# Substitutions in a nanobody against a bacterial antibiotic biosynthesis monooxygenase

The target is a bacterial antibiotic biosynthesis monooxygenase: MNIEYGFQATMTAKEGKADELVELLLSGPTVGPSAHEGCLVFLVSRSATQPDVVHLVEGWVSEEVHHAVFDDPESQGYIARFAELVADSTYADFVPLGGKAILAQATSVSATGR

The starting nanobody, numbered sequentially along its chain, is: QWQLVESGGGLVQAGGSLRLSCTASGFTVSRVRMGWYRQTAGNEREWVAFIFSDGTTYYADSVKGRFTISRDNAKNTVYLQMNSLKPEDTAVYYCAAGDYGTWYGFAYWGQGTPVTVSS

The predicted pose of the binder on its target:
């Protein structure tokens, strides 16, 4: 496994939209661009202190693969859905150097529990 | 460094038209997702329109059929053509750009151009 491209995002959901934003993000590995085999890291976290703030970390095999997947017309509809959910966001690109990631959580579509 | 400068805002009568421009520097508008947002005092920014790198466009329901986003790659400029304007379209309009690291939102914003639609 070789992760050559990554980024992080901090998103503030629009009022009353945080649960929907989290649900949409968590659907990514199933129905969104992060379902692509080139996506090796996709971690969704809520802020522990700010209930409307959501954090995302992505890691990809390459920048080229990431850009091609997100430029694909099939991705545009998924990406466009965030327009009605996100009030503000900040992003940072990074060059992964190594480390450890084990994301064994089974994230079900039943995120109805809160 | 990425910069966006909006222009074309002003006062217009209801039913009228206005074209906003957003000129980019530091990047090529056809290689990223571009968008327009608007904001009234005391409210969150409201999405208006997207244009993706391949030219595909998306619109908020409140502006469909009245507003058109487009771009002129030679001028590195994105436009918002606003027709059939209503008083509720009164807002500060912001141009936005998402680079490849900002797929779920926008990282770069202009300063805004105010639009007032009088009844």
């Amino acid at each position: 496994m070789n992760i050559e491209y990554g980024f992080q995002a901090t998103m503030t959901a629009k009022e009353g939209k945080a649960d929907e934003l989290v649900e949409l993000l968590l659907s990514g590995p199933t129905v969104g661009p992060s379902a692509h085999e080139g996506c090796l890291v996709f971690l969704v976290s809520r802020s522990a202190t700010q209930p409307d703030v959501v954090h995302l970390v992505e890691g990809w095999v390459s920048e080229e693969v990431h850009h091609a997947v997100f430029d694909d017309p099939e991705s545009q509809g998924y990406i466009a859905r965030f327009a009605e959910l996100v009030a503000d966001s900040t992003y940072a690109d990074f060059v992964p150097l190594g480390g450890k990631a084990i994301l064994a959580q089974a994230t079900s579509v039943s995120a109805t529990g809160r | 460094q990425w910069q966006l400068v909006e222009s074309g805002g002003g006062l217009v009568q209801a039913g009228g038209s206005l074209r906003l421009s957003c000129t980019a520097s530091g990047f090529t508008v056809s290689r990223v997702r571009m968008g327009w947002y608007r904001q009234t005092a005391g409210n969150e920014r409201e999405w208006v329109a997207f244009i993706f790198s391949d030219g595909t466009t998306y619109y908020a329901d409140s502006v469909k059929g009245r507003f058109t986003i487009s771009r002129d790659n030679a001028k590195n400029t994105v436009y918002l053509q606003m027709n059939s304007l209503k008083p509720e379209d009164t807002a500060v309009y912001y141009c936005a750009a998402g680079d490849y690291g900002t797929w779920y939102g926008f990282a770069y914003w202009g300063q805004g151009t105010p639009v007032t639609v009088s009844s």

All structures and changes in binding described here are computed rather than measured.

## CDR2 and CDR3

Binder substitution Y58E is likely a setback. In the starting design, this CDR2 tyrosine lies against Q76, G77 and A80 of a target helix. The variant cannot be placed reliably on the target, perhaps because a charged glutamate is a poor replacement for a ring covering that surface. The starting design remains the running best.

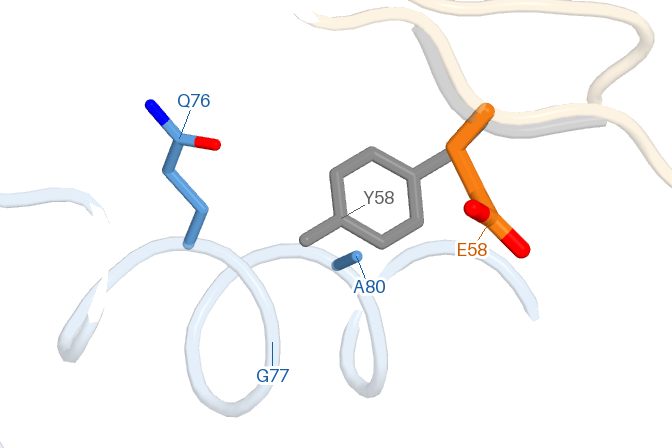
Y58E laid onto the earlier design's pose, with the old side chain in gray, the new one in orange and target Q76, G77 and A80 in blue. Each close-up shows one of several predicted models, with close polar atoms joined by dashes; the text follows the consensus of the predictions, so the two can differ.

G101S+W103I, in CDR3, yields a binder predicted to grip the target more firmly than the running best. Where glycine only grazed the target, S101 rests against target F7 and hydrogen-bonds to D93. I103 keeps the tryptophan's contacts with target H66 and F70, gives up F7 and H67, and reaches I79, which binder R33 now also meets. Either the new hydrogen bond or the altered hydrophobic fit could be responsible. Both substitutions are carried forward.

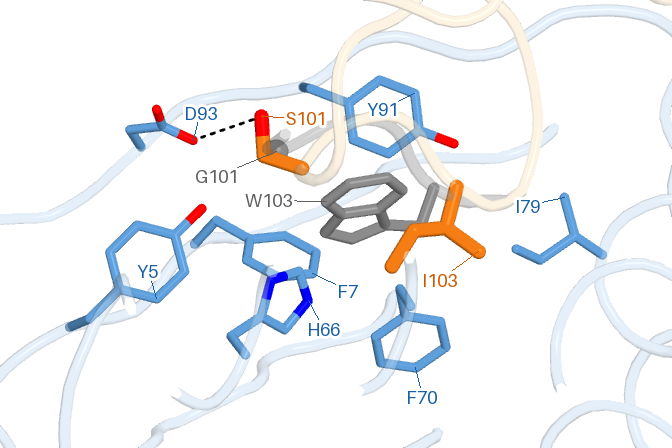
G101S+W103I with target Y5, F7, H66, F70, I79, Y91 and D93.

With D54N+Y58L+T102Q+A107G, the complex is predicted to form more readily. In CDR2, position 54 shifts its hydrogen bond from target Q76 to the backbone of D71, while L58 keeps target Q76 but releases A80. In CDR3, Q102 lies against target Y91 as threonine did, and position 107 still makes no lasting contact. Hydrogen bonds also appear from binder W47 to target E84 and from the binder G105 backbone to target S89. No single substitution can be credited, and all four join the running best.

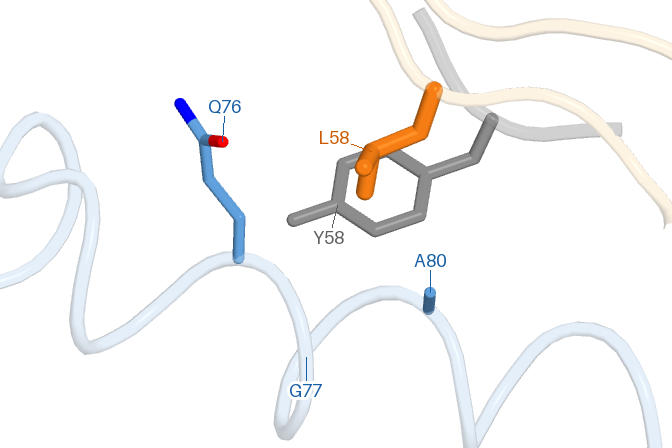
Y58L with target Q76, G77 and A80.

For L58V+G98A, binding is expected to stay level with the running best. The shorter valine only brushes target Q76 and A80, and CDR3 position 98 has no steady contact before or after. The bond from binder G105 to target S89 disappears without evident cost. Neither substitution is kept.

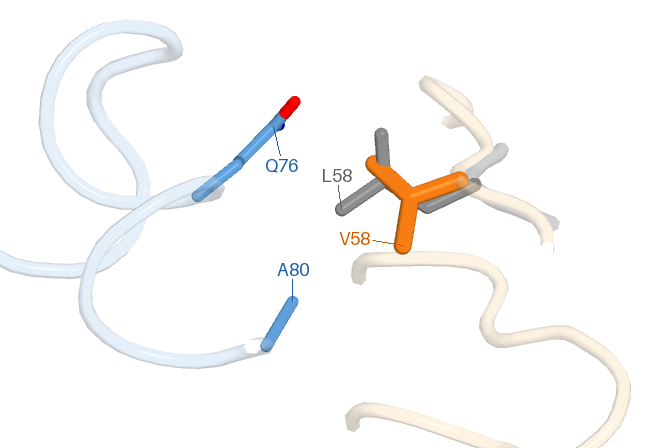
L58V with target Q76 and A80.

Variant F52N is modelled as a compromised binder. The CDR2 phenylalanine covers target Q76 and I79, whereas asparagine hydrogen-bonds to Q76 and loses I79. A polar bond apparently does not repay the lost nonpolar packing, even though binder Y104 gains contact with target F7. F52 stays.

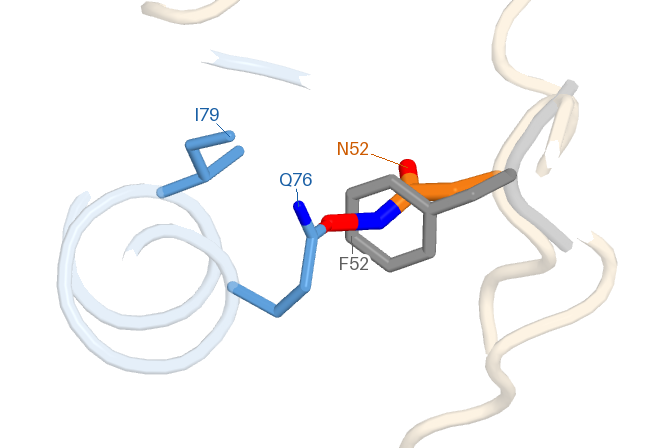
F52N with target Q76 and I79.

N54Y+L58D+Y100L+Y104R is likely a large setback. In the running best, binder N54, L58 and Y100 meet target D71, Q76 and H67, respectively. Binder Y104 sits among target M11, L25, L56 and F82 and hydrogen-bonds to target E58. Putting arginine into that largely hydrophobic pocket is a plausible cause, but the variant has no reliable pose and the four effects cannot be separated. It is discarded.

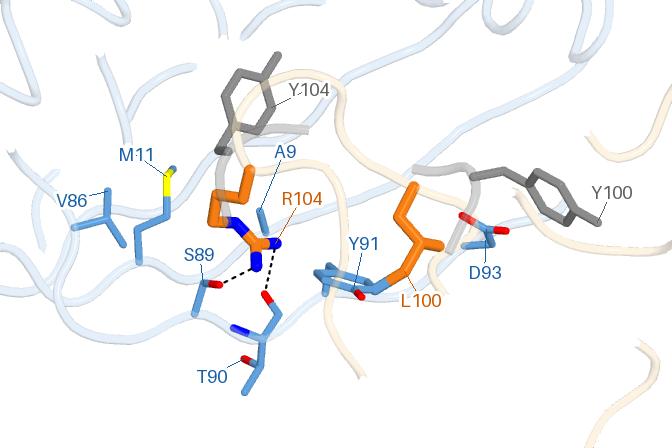
Y100L+Y104R with target A9, M11, V86, S89, T90, Y91 and D93.

## CDR3 and the target's strands

I103E yields a binder predicted to hold the target less firmly than the running best. Isoleucine contacts target H66, F70 and I79. Glutamate touches target F7 and F70 and hydrogen-bonds to H66, but it also brings a negative charge near target E58, to which binder Y104 loses its hydrogen bond. Repulsion and the disturbed neighbour probably outweigh the gains, and I103 is retained.

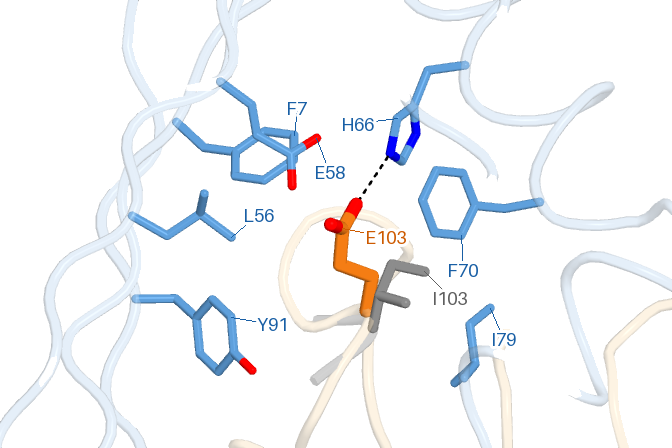
I103E with target F7, L56, E58, H66, F70, I79 and Y91.

With Y100W+S101N+Q102Y+G105P, the complex is predicted to form far less readily. Beforehand, binder Y100 meets target H67, S101 engages target F7 and D93, Q102 rests on target Y91, and the G105 backbone bonds to target S89 and Y91. No dependable pose emerges afterwards. Proline restricts the backbone and lacks an amide hydrogen, so it may break the pairing with the target strand, although the three other enlarged side chains could also crowd the site. None is kept.

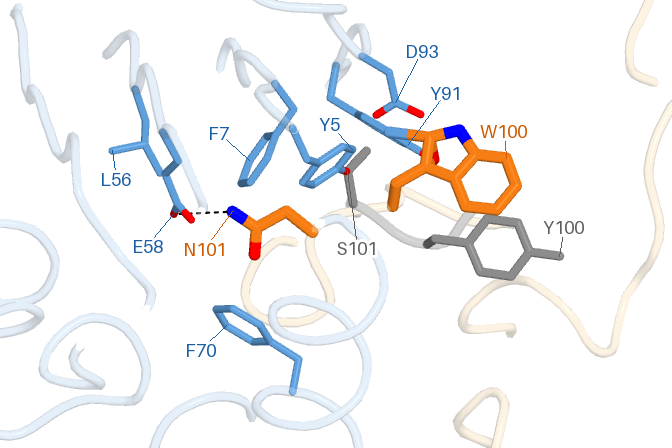
Y100W+S101N with target Y5, F7, L56, E58, F70, Y91 and D93.

## CDR1 and the interface rim

With R33I, binding is expected to increase relative to the running best. The CDR1 arginine lies against target I79, which isoleucine scarcely reaches, so the direct contact does not explain the gain. In CDR3, Y100 gains target F70, and Y104 gains target F7 and a backbone bond to S89, while I103 loses target H66 and G105 loses target S89. The smaller, uncharged residue may let that loop settle more favorably. R33I is carried forward.

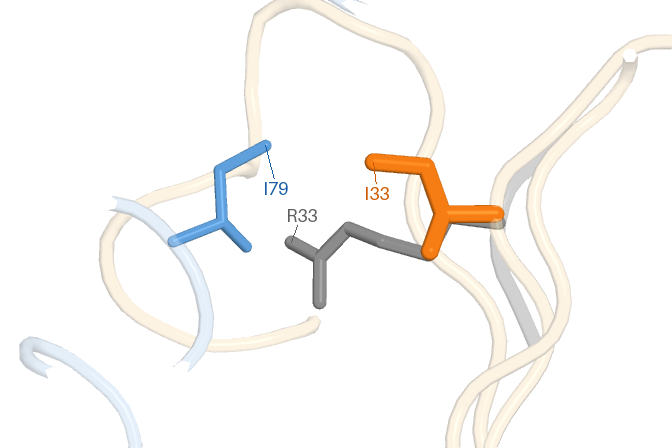
R33I with target I79.

Variant N54S is modelled as equivalent to the running best. Asparagine touches target D71 and bonds to its backbone, whereas serine merely skims target Q76. That hydrogen bond therefore seems to contribute little. N54 stays.

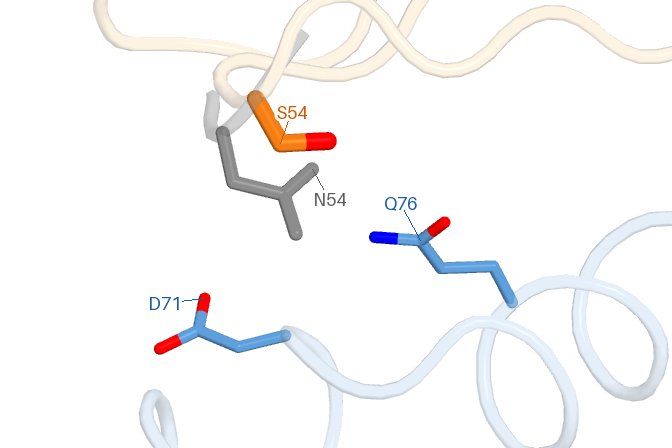
N54S with target D71 and Q76.

R31N is likely a wash. Neither side chain at this CDR1 position makes lasting contact with the target, which may be why removing the charge has no evident effect. It is not adopted.

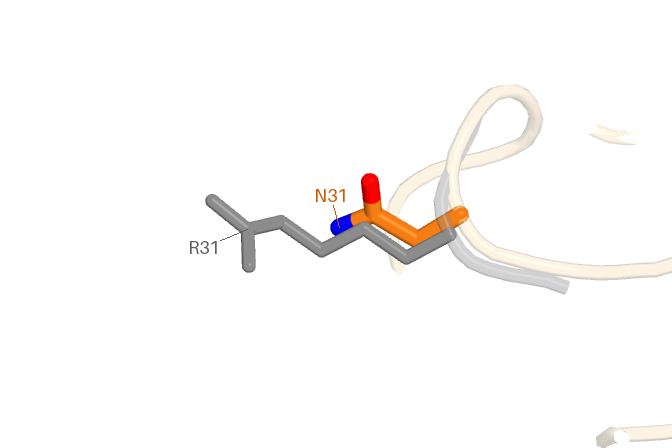
R31N, with no target residue near enough to draw.

R31K yields a binder predicted to grip just as firmly as the running best. Lysine preserves the positive charge but likewise finds no steady partner, again suggesting a tolerant position. R31 remains.

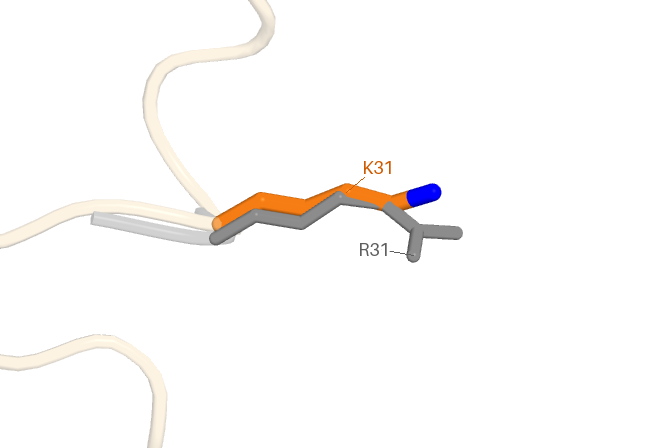
R31K, with no target residue near enough to draw.

Upon D99T, the complex is predicted to form more readily. The CDR3 aspartate sits near target D93, another negative charge. Threonine makes no steady contact, so the benefit plausibly comes from relieved repulsion, perhaps helped by a new hydrogen bond from binder S53 to target H67. D99T joins the running best.

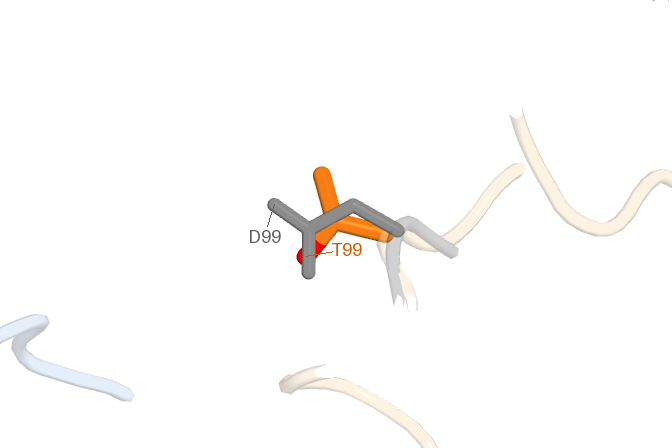
D99T, with no target residue near enough to draw.

For T56G, binding is expected to match the running best. The CDR2 threonine leans on target Q76, and glycine hardly touches it, so this contact appears dispensable. The running best keeps T56.

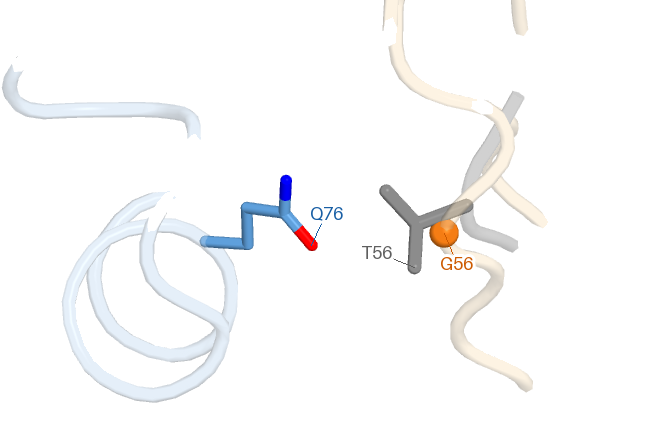
T56G with target Q76.

## The surface around target I79

Variant F106V is modelled as a weaker binder. The CDR3 phenylalanine only grazes target I79, and valine only grazes target S89, so direct contacts explain little. Although binder I33 gains contact with target I79, binder F50 loses it, and binder W47 loses its bond to target E84. The ring may support these binder residues indirectly. F106 is retained.

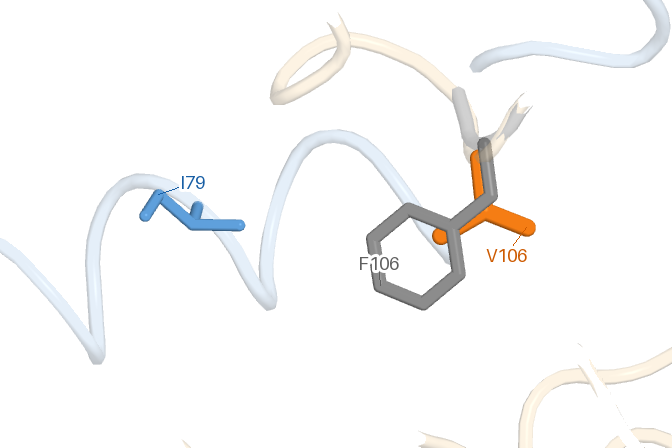
F106V with target I79.

L58Y+Q102T+I103Y+Y104F is likely a major setback. The restored binder Y58 meets target G77 and A80 instead of Q76, and T102 keeps target Y91. Binder F104, lacking the tyrosine hydroxyl, loses the bond to target E58 and the backbone bonds to S89 and Y91, and lies against target I79, A80 and F82. Binder Y103 takes over part of the vacated pocket, contacting target L56, F70 and F82 and bonding to E58. This rearrangement seems a poor replacement for the Y104 anchor, although no substitution is tested alone. The variant is discarded.

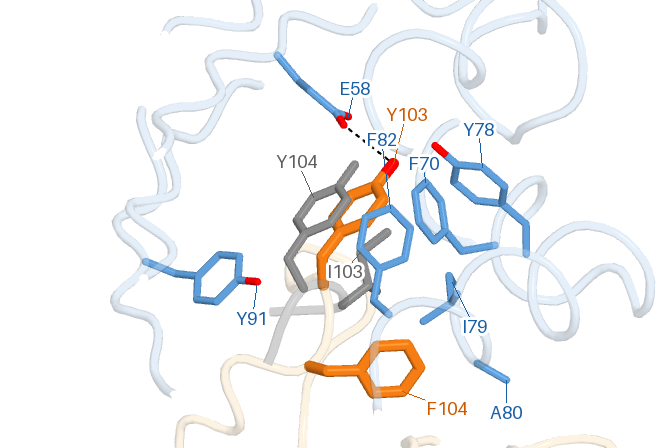
I103Y+Y104F with target E58, F70, Y78, I79, A80, F82 and Y91.

## The whole interface

The best design overall carries R33I+D54N+Y58L+D99T+G101S+T102Q+W103I+A107G. Its interface is modelled with confidence, and it is predicted to bind far better than the starting design.

Its sequence is: QWQLVESGGGLVQAGGSLRLSCTASGFTVSRVIMGWYRQTAGNEREWVAFIFSNGTTLYADSVKGRFTISRDNAKNTVYLQMNSLKPEDTAVYYCAAGTYSQIYGFGYWGQGTPVTVSS

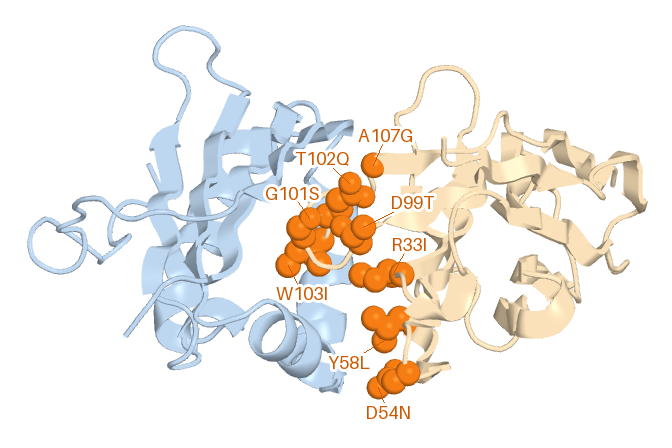
The final complex, with the target in pale blue, the binder in pale orange and side chains that differ from the start as orange spheres.

The predictions favor a CDR3 anchored by tyrosine at 104, whose ring fills a hydrophobic pocket, whose hydroxyl reaches target E58 and whose backbone pairs with target S89 and Y91. Around it they favor a small hydrogen-bonding residue at 101, a compact hydrophobic one at 103, glycine at 105 and phenylalanine at 106, although the evidence for 101, 104 and 105 comes from combined substitutions.

Along the target helix from Q76 to E84, the favored design keeps aromatic binder residues at 47, 50 and 52, with leucine at 58, where valine also appears tolerated. Isoleucine is preferred to arginine at binder position 33, while 31, 54 and 56 accept the single substitutions tried. The predictions disfavor negative charge at binder position 99 near target D93, at 103 near target E58, and at 58 against the helix. They also disfavor the smaller replacements tried for binder F52 and F106, and combinations that replace Y104 or put proline beside it.